# Antibody side chains against a helical surface of a TrmB family regulator

A surface made largely of alanine, leucine and isoleucine offers few side chains for hydrogen bonding, so a binder has to recognize it mainly by shape. The site studied here, on a TrmB family transcriptional regulator from Rhodococcus, posed this problem. Its helices were mostly aliphatic, with a few basic residues, and the chain ended in a tryptophan and a leucine.

Target sequence: MSTAEIASALRVILTLKAAHSSLTASEIAGATQLPHGAVLDALQAAERAGMVIRLERRPGRPATRFTTTELVWL

Starting antibody Fv: VH: QVQLVQSGAEVKKPGASVKVSCKASGYTFTNSYIHWVRQAPGQGLEWMGYIYPKDGRTNYHQNFKDRVTMTRDTSISTAYMELSRLRSDDTAVYYCARMPDTPGEALVFAPWGQGTTVTVSS VL: DIVMSQSPSSLSASVGDRVTITCKSSQSLFLSFVGVSFLAWYQQKPGKSPKLLIYWASTRASGVPDRFSGSGSGTDFTLTISSLQPEDFATYYCQQMGSKPTFGQGTKLEIK

Predicted structure:
């Protein structure tokens, strides 16, 4: 990954942590000014690393929400 | 330019409190964390905790958790660290340091304030 | 806390020498999420605050001379000064940010 890509991925995690709540990928993209696809890639990688939990919405609600785990010490 | 300017040296007696200020300039104060790190004479660096100025959230190292309070005043771009129940081994230089939350610089300490010497002696 | 161990604790070298300082962490600092290790190097001159040299183990901070380089991943890290200059007299610290920050005990570099 490039320096810029690493920084962008870290920004996604820091944004989630600062929110104290769950966010959708669209909300993260808006807060970080990153492309939606870059946000999704970062979230997928962070989920594989155990740093992010994907929260399934109840039936009939459209957007998946994400939150950080306790492994994100900030 | 990005700059952190700290309050001046303090001399305190055991049992007192000290409050050190850290005034930020050259960036948007709410877009970075402010960490506090101290250095006892002839010793290394010891992390004390942080404040996130946007919402005032703090995280303290276990060793200071019951004696430290970190606050901020966003109207004057200033962070504060107060250490209570001082003892002689709290004698140190106390630094504030910026940790940007913007792309490209996350998770590093730059810049640091100039340091504030706190001397605790009876 | 993650323990950071630096070696050596002090050294003397001449101008023009190649200098190597090592740092070991008690746990891996590698974060597969971004493919980097959260290890930084700082320079501190007497009476001054620390100055960032290297972050993410090998990325040079802006304005830092290219004679400074960092290497390593996971638990074992190295700061190299390729041609020592008189202004490089300082104490050097490694620091991890994979958890609550901790610092190595420092390496004092003296110029002969």
């Amino acid at each position: 990954m490039s320096t810029a890509e690493i920084a962008s991925a870290l920004r996604v995690i820091l944004t989630l942590k600062a929110a104290h709540s769950s966010l959708t990928a669209s909300e993260i993209a808006g807060a970080t000014q990153l492309p939606h696809g870059a946000v999704l890639d970062a979230l997928q990688a962070a989920e594989r690393a155990g740093m992010v939990i994907r929260l399934e919405r109840r039936p009939g609600r459209p957007a998946t929400r994400f939150t950080t785990t306790e492994l994100v010490w900030l | 330019q990005v700059q952190l300017v700290q309050s001046g040296a303090e001399v305190k007696k055991p049992g007192a409190s000290v409050k050190v200020s850290c005034k930020a300039s050259g960036y948007t104060f709410t877009n970075s964390y402010i960490h506090w790190v101290r250095q006892a004479p002839g010793q290394g660096l010891e992390w004390m905790g942080y404040i996130y100025p946007k919402d005032g959230r703090t995280n303290y190292h276990q060793n200071f958790k019951d004696r430290v309070t970190m606050t901020r005043d966003t109207s004057i771009s200033t962070a504060y660290m107060e250490l209570s129940r001082l003892r002689s081994d709290d004698t140190a230089v106390y630094y504030c340091a910026r940790m940007p939350d913007t792309p490209g610089e996350a998770l590093v300490f730059a810049p640091w304030g100039q340091g504030t010497t706190v001397t605790v002696s009876s | 806390d993650i323990v950071m161990s630096q070696s050596p604790s002090s050294l003397s070298a001449s101008v023009g020498d190649r200098v190597t300082i090592t740092c070991k962490s008690s746990q891996s600092l590698f974060l597969s999420f971004v493919g980097v290790s959260f290890l930084a190097w700082y320079q501190q001159k007497p009476g001054k605050s620390p100055k960032l040299l290297i972050y993410w183990a090998s990325t040079r901070a802006s304005g830092v001379p290219d004679r400074f380089s960092g290497s390593g991943s996971g638990t074992d890290f190295t700061l190299t000064i390729s041609s020592l200059q008189p202004e490089d007299f300082a104490t050097y610290y490694c620091q991890q940010m994979g958890s609550k920050p901790t610092f190595g005990q420092g390496t004092k570099l003296e110029i002969k």

Antibody residues are labelled HC (heavy chain) or LC (light chain) and numbered sequentially along each chain; unlabelled residues belong to the target. All structures and binding effects were predicted by computation, and none was measured in a laboratory. Each trial compared one mutation with the parent sequence, the best design at that point.

## HC L107F

The modelled interface improved with HC L107F, in CDR-H3. Leucine had rested against Leu10 and Leu14, whereas phenylalanine spanned Leu14 and the terminal Leu74, which HC Tyr33 now also contacted. The larger ring probably joined the helix and the terminus into one hydrophobic cluster. The mutation was carried forward.

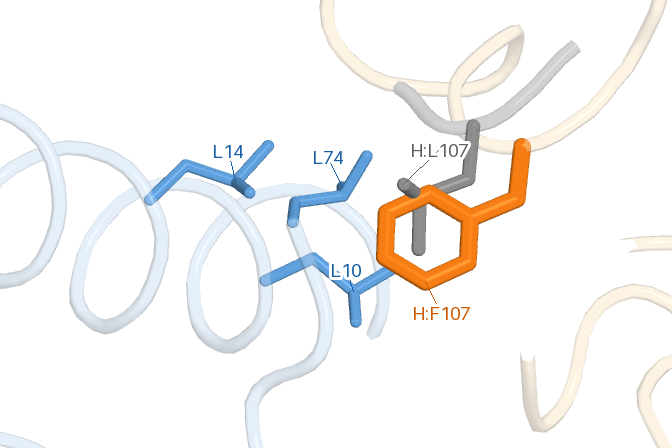
HC L107F, with the old side chain in gray, the new one in orange, and target Leu10, Leu14 and Leu74 in blue. These views use one predicted model apiece and draw its polar contacts as dashes; only those that persist from model to model count as bonds in the text.

## LC F33W

Computed binding went down with LC F33W, in CDR-L1. Phenylalanine had lain among Ala9, Leu10, Ile13, Ala42, Ala45, Ala46 and Met51. Tryptophan reached Ala49 but gave up Ala42 and Ala45, while LC Leu31 lost Met51 and LC Val34 lost Leu10. The indole may have been too large to fit without disturbing its neighbours.

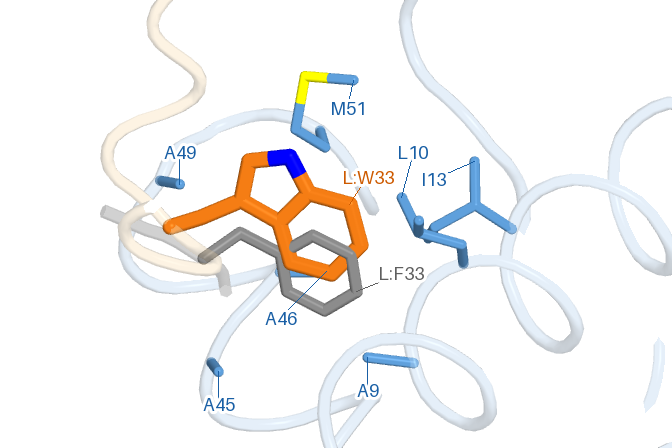
LC F33W among target Ala9, Leu10, Ile13, Ala45, Ala46, Ala49 and Met51.

## HC G104R

HC G104R, in CDR-H3, left predicted binding about the same. Glycine had only grazed Ala7, and arginine merely brushed Ala4 and Ala7, neither of which could pair with its charge. Like other neutral mutations, it was not retained.

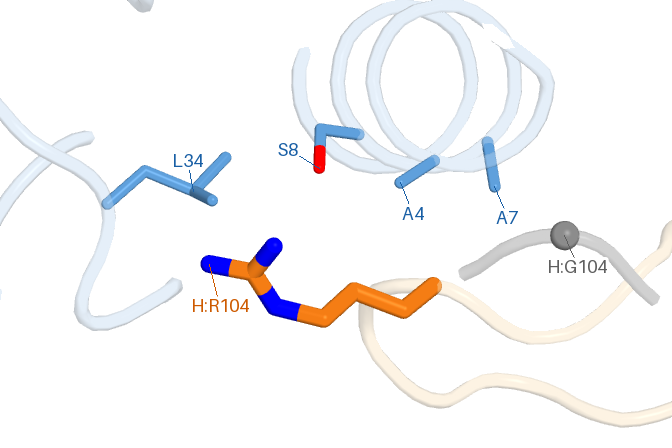
HC G104R near target Ala4, Ala7, Ser8 and Leu34, with the old binder laid onto the new pose.

## LC K100S

The CDR-L3 mutation LC K100S made little difference to computed binding. Lysine had leaned on Trp73, whereas serine held no steady contact. HC Trp47 and HC Tyr50 also left Trp73, but LC Ile2 met it and HC Phe107 reached Arg11, perhaps in compensation.

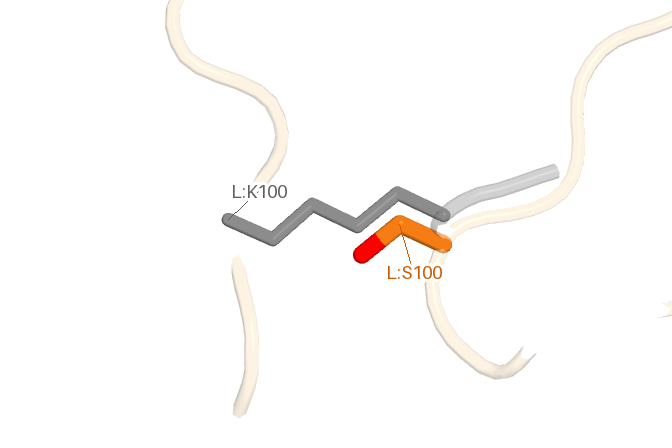
LC K100S, with the old binder superposed on the new pose and no target residue near enough to draw.

## HC R57F

With HC R57F, in CDR-H2, the antibody was predicted to bind worse. Arginine had lightly touched Lys17, Ala18 and Leu74; phenylalanine found no stable partner, and packing around Trp73 and Leu74 was rearranged. A flexible, polar side chain may suit this edge of the site better than a rigid ring.

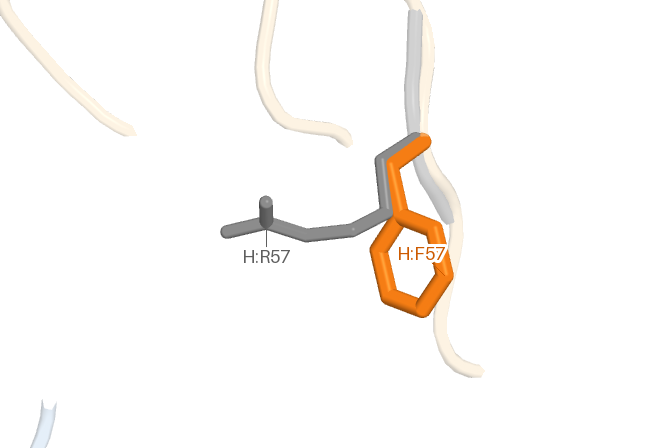
HC R57F, with the old binder overlaid on the new pose and no target residue within drawing range.

## HC Y50K

Computed binding held roughly steady after HC Y50K, also in CDR-H2. Tyrosine had packed against Trp73 and Leu74 and hydrogen-bonded to the Leu74 backbone. Lysine kept none of this, and the pose shifted. New contacts, including a salt bridge from HC Asp101 to Arg11 and packing of LC Ile2 against Trp73, may have offset the loss.

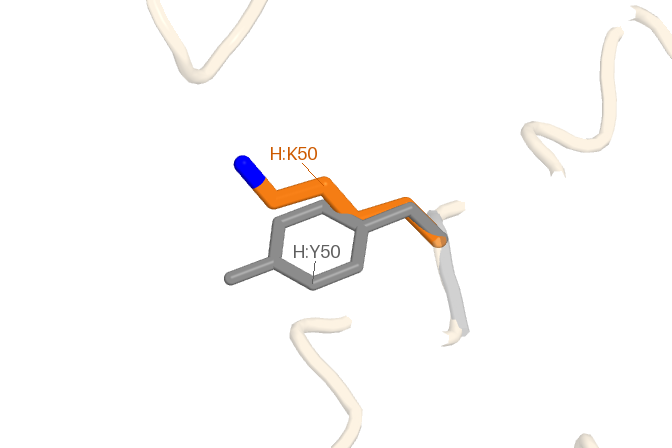
HC Y50K, with the old binder laid onto the new pose and no target residue close enough to show.

## LC S32W

The modelled interface deteriorated with LC S32W, in CDR-L1. Serine had scarcely reached Ala49, while tryptophan lay against both Arg48 and Ala49. However, the adjacent LC Phe33 exchanged Ala42 for Ala49, and HC Asn59 lost a hydrogen bond to the Trp73 backbone. The added packing seems to have been worth less than what it disturbed.

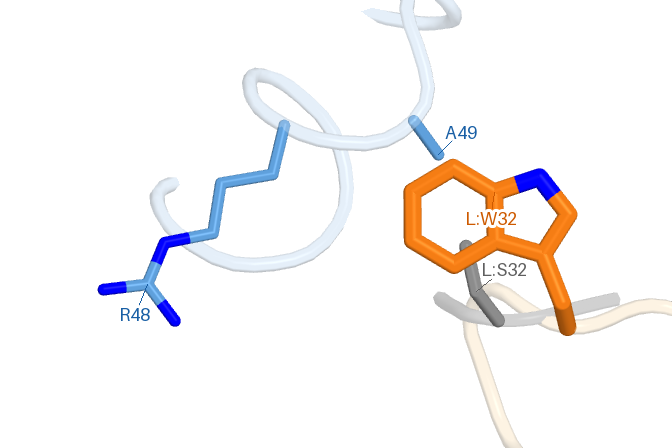
LC S32W beside target Arg48 and Ala49.

## LC S99R

LC S99R, in CDR-L3, was predicted to bind about as well as the parent sequence. A glancing contact with Trp73 gave way to equally marginal ones with Leu14, Lys17 and Leu74. Contacts elsewhere were redistributed much as with LC K100S, and the longer side chain gained no firm hold.

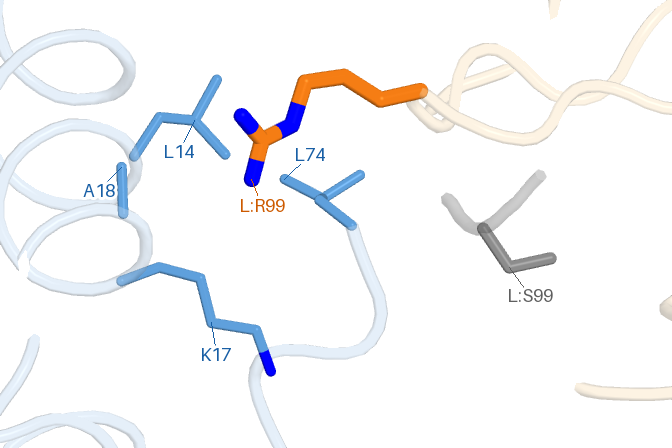
LC S99R near target Leu14, Lys17, Ala18 and Leu74, with the old binder superposed on the new pose.

## LC F33I

Computed binding went down sharply with LC F33I. Phenylalanine had bridged the helices bearing Ile13 and Ala46, but the isoleucine variant could not be placed reliably on the target, so its contacts were unknown. A short, β-branched side chain plausibly could not cover the same surface.

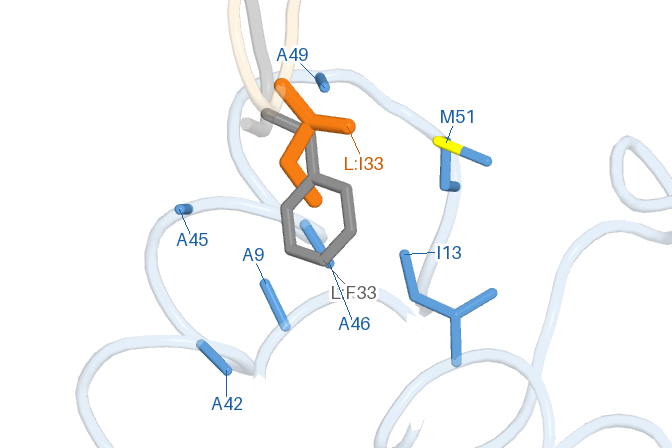
LC F33I with target Ala9, Ile13, Ala42, Ala45, Ala46, Ala49 and Met51.

## HC G104W

The variant carrying HC G104W was predicted to bind worse. Tryptophan, like glycine, only skimmed Ala7, so its large ring added no substantial packing. The contacts did not explain the decline.

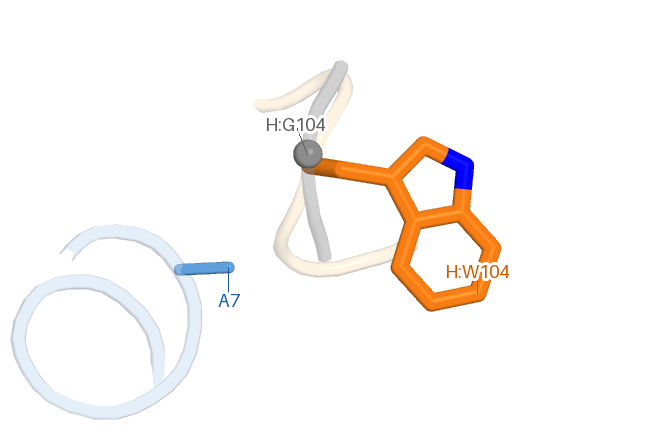
HC G104W beside target Ala7.

## HC P103Y

HC P103Y, in CDR-H3, produced no appreciable change in computed binding. Tyrosine preserved the contact that proline had made with Arg11 and added a hydrogen bond to the Thr32 backbone. HC Tyr52 also met Ala18, and HC Asp55 hydrogen-bonded to His20. The cost of removing water from these polar groups may have cancelled the gain.

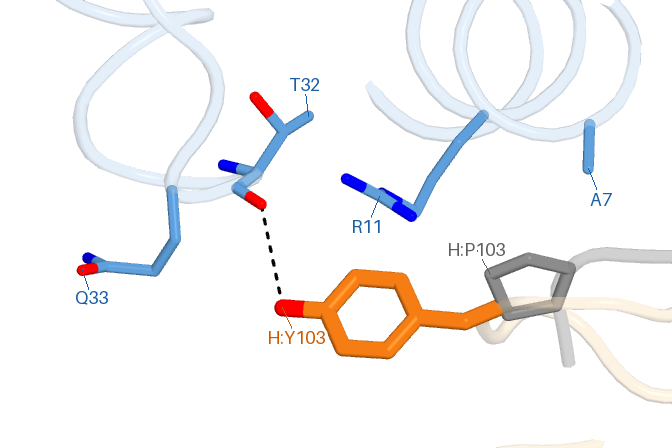
HC P103Y with target Ala7, Arg11, Thr32 and Gln33.

## LC F33L

LC F33L caused the modelled interface to deteriorate. Leucine retained Ile13, Ala45, Ala46 and Met51 but no longer reached Ala9, Leu10 or Ala42. Together with the tryptophan and isoleucine trials, this suggested that hydrophobicity alone was insufficient, and that the size and flat shape of the phenyl ring mattered.

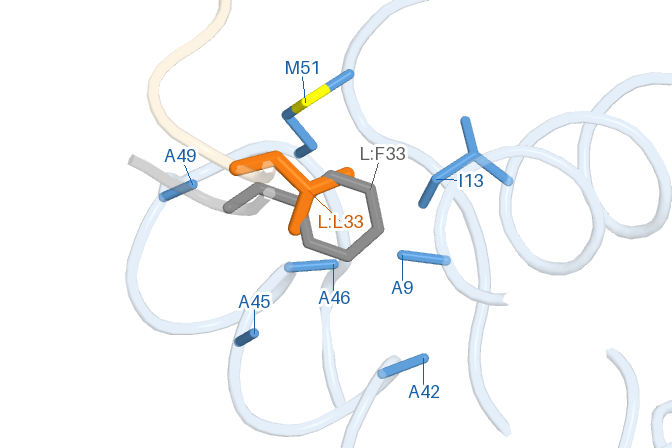
LC F33L among target Ala9, Ile13, Ala42, Ala45, Ala46, Ala49 and Met51.

## HC P103G

Computed binding went up with HC P103G, which entered the parent sequence. Proline's packing against Arg11 was replaced by light contacts with Ala7, Leu10, Arg11 and Leu14. HC Arg57 gained a hydrogen bond to the Lys17 backbone, and HC Tyr52 met Ala18, as it had in the neutral tyrosine trial. Since removing proline was not enough in itself, glycine's small size or backbone freedom probably let the loop settle more favorably.

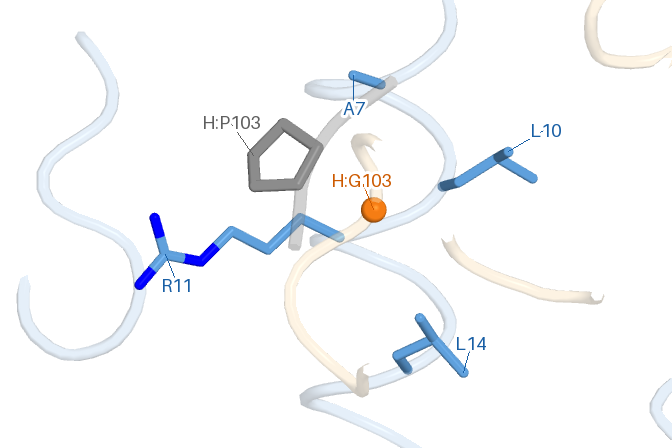
HC P103G alongside target Ala7, Leu10, Arg11 and Leu14.

## HC Y33W

Predicted binding was essentially unchanged by HC Y33W, in CDR-H1. Tryptophan kept tyrosine's contact with Leu74 and extended to Leu14, while HC His35 gained Trp73 and HC Arg57 engaged Ala18. Why these additions brought no benefit was not evident, and tyrosine stayed.

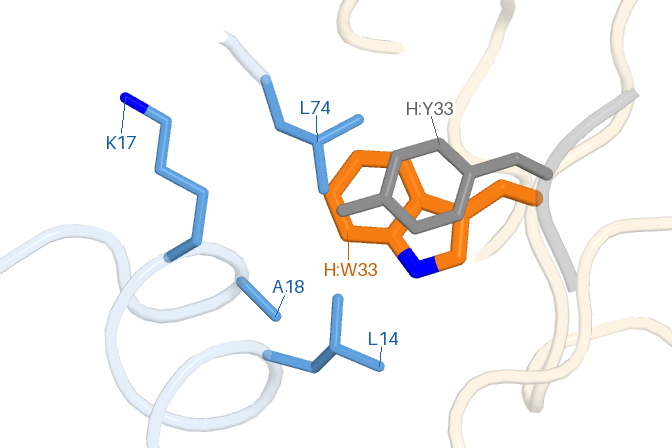
HC Y33W with target Leu14, Lys17, Ala18 and Leu74.

## HC A106V

HC A106V, in CDR-H3, improved the modelled interface and was kept. Alanine had hardly reached Leu14, whereas valine sat against both Leu10 and Leu14. Its two additional carbons probably filled space beside these leucines, burying nonpolar surface without disrupting other contacts.

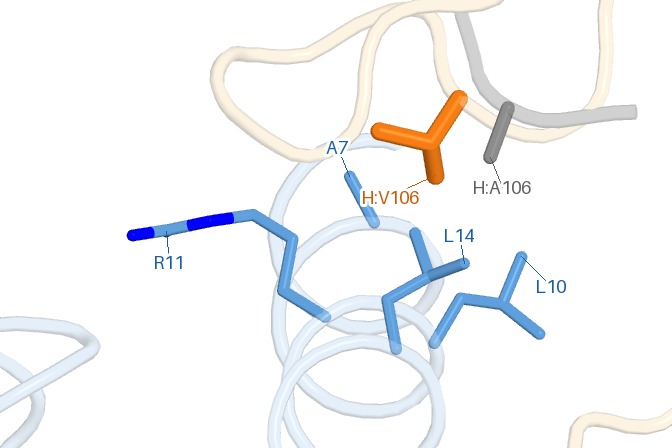
HC A106V near target Ala7, Leu10, Arg11 and Leu14.

## HC G104N

With HC G104N, computed binding remained near that of the parent sequence. Asparagine lay against Thr3 and Ala7, where glycine had only brushed Ala7, but its amide formed no hydrogen bond to the target, which may explain the lack of gain. Glycine was retained.

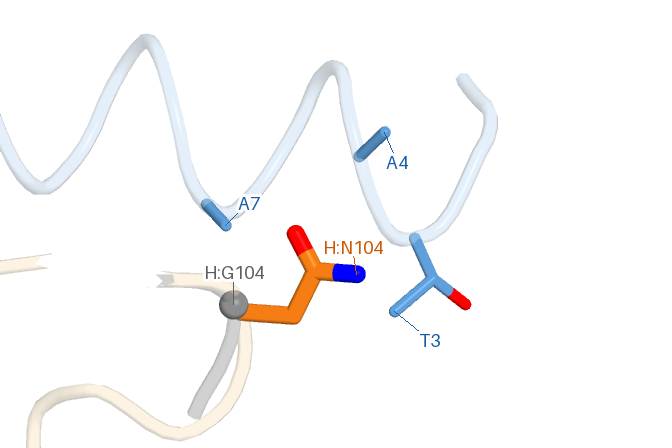
HC G104N beside target Thr3, Ala4 and Ala7.

## HC P103G, A106V and L107F together

The best design combined these three CDR-H3 mutations with an unchanged LC. It was predicted to bind far better than the starting antibody, and its interface was modelled with confidence.

Final sequence: VH: QVQLVQSGAEVKKPGASVKVSCKASGYTFTNSYIHWVRQAPGQGLEWMGYIYPKDGRTNYHQNFKDRVTMTRDTSISTAYMELSRLRSDDTAVYYCARMPDTGGEVFVFAPWGQGTTVTVSS VL: DIVMSQSPSSLSASVGDRVTITCKSSQSLFLSFVGVSFLAWYQQKPGKSPKLLIYWASTRASGVPDRFSGSGSGTDFTLTISSLQPEDFATYYCQQMGSKPTFGQGTKLEIK

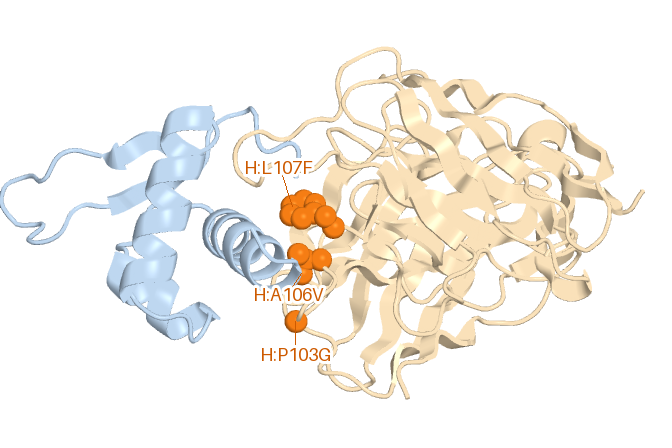
The whole final complex, with the target in pale blue, the binder in pale orange, and HC P103G, A106V and L107F as orange spheres.

The predictions favored closely fitted hydrophobic contact in three regions. The alanine-rich surface between the helices called for phenylalanine at LC position 33, with LC Val34, LC Phe38 and LC Trp56 covering nearby Leu10. Around Leu10 and Leu14, the preferred CDR-H3 had glycine at HC position 103, a compact aliphatic valine at 106, and an aromatic ring at 107 that reached Leu74. The terminal Trp73 and Leu74 lay against HC Tyr33, HC Trp47, HC Tyr50 and CDR-L3, a more tolerant region where lost contacts could apparently be replaced. At the rim, arginine was preferred to phenylalanine at HC position 57.

The predictions disfavored larger or aliphatic replacements for LC Phe33, and tryptophan at the peripheral LC position 32 and HC position 104. Extra contacts alone often left computed binding unchanged, and the gains came from adjusting how CDR-H3 fitted against the target's leucines.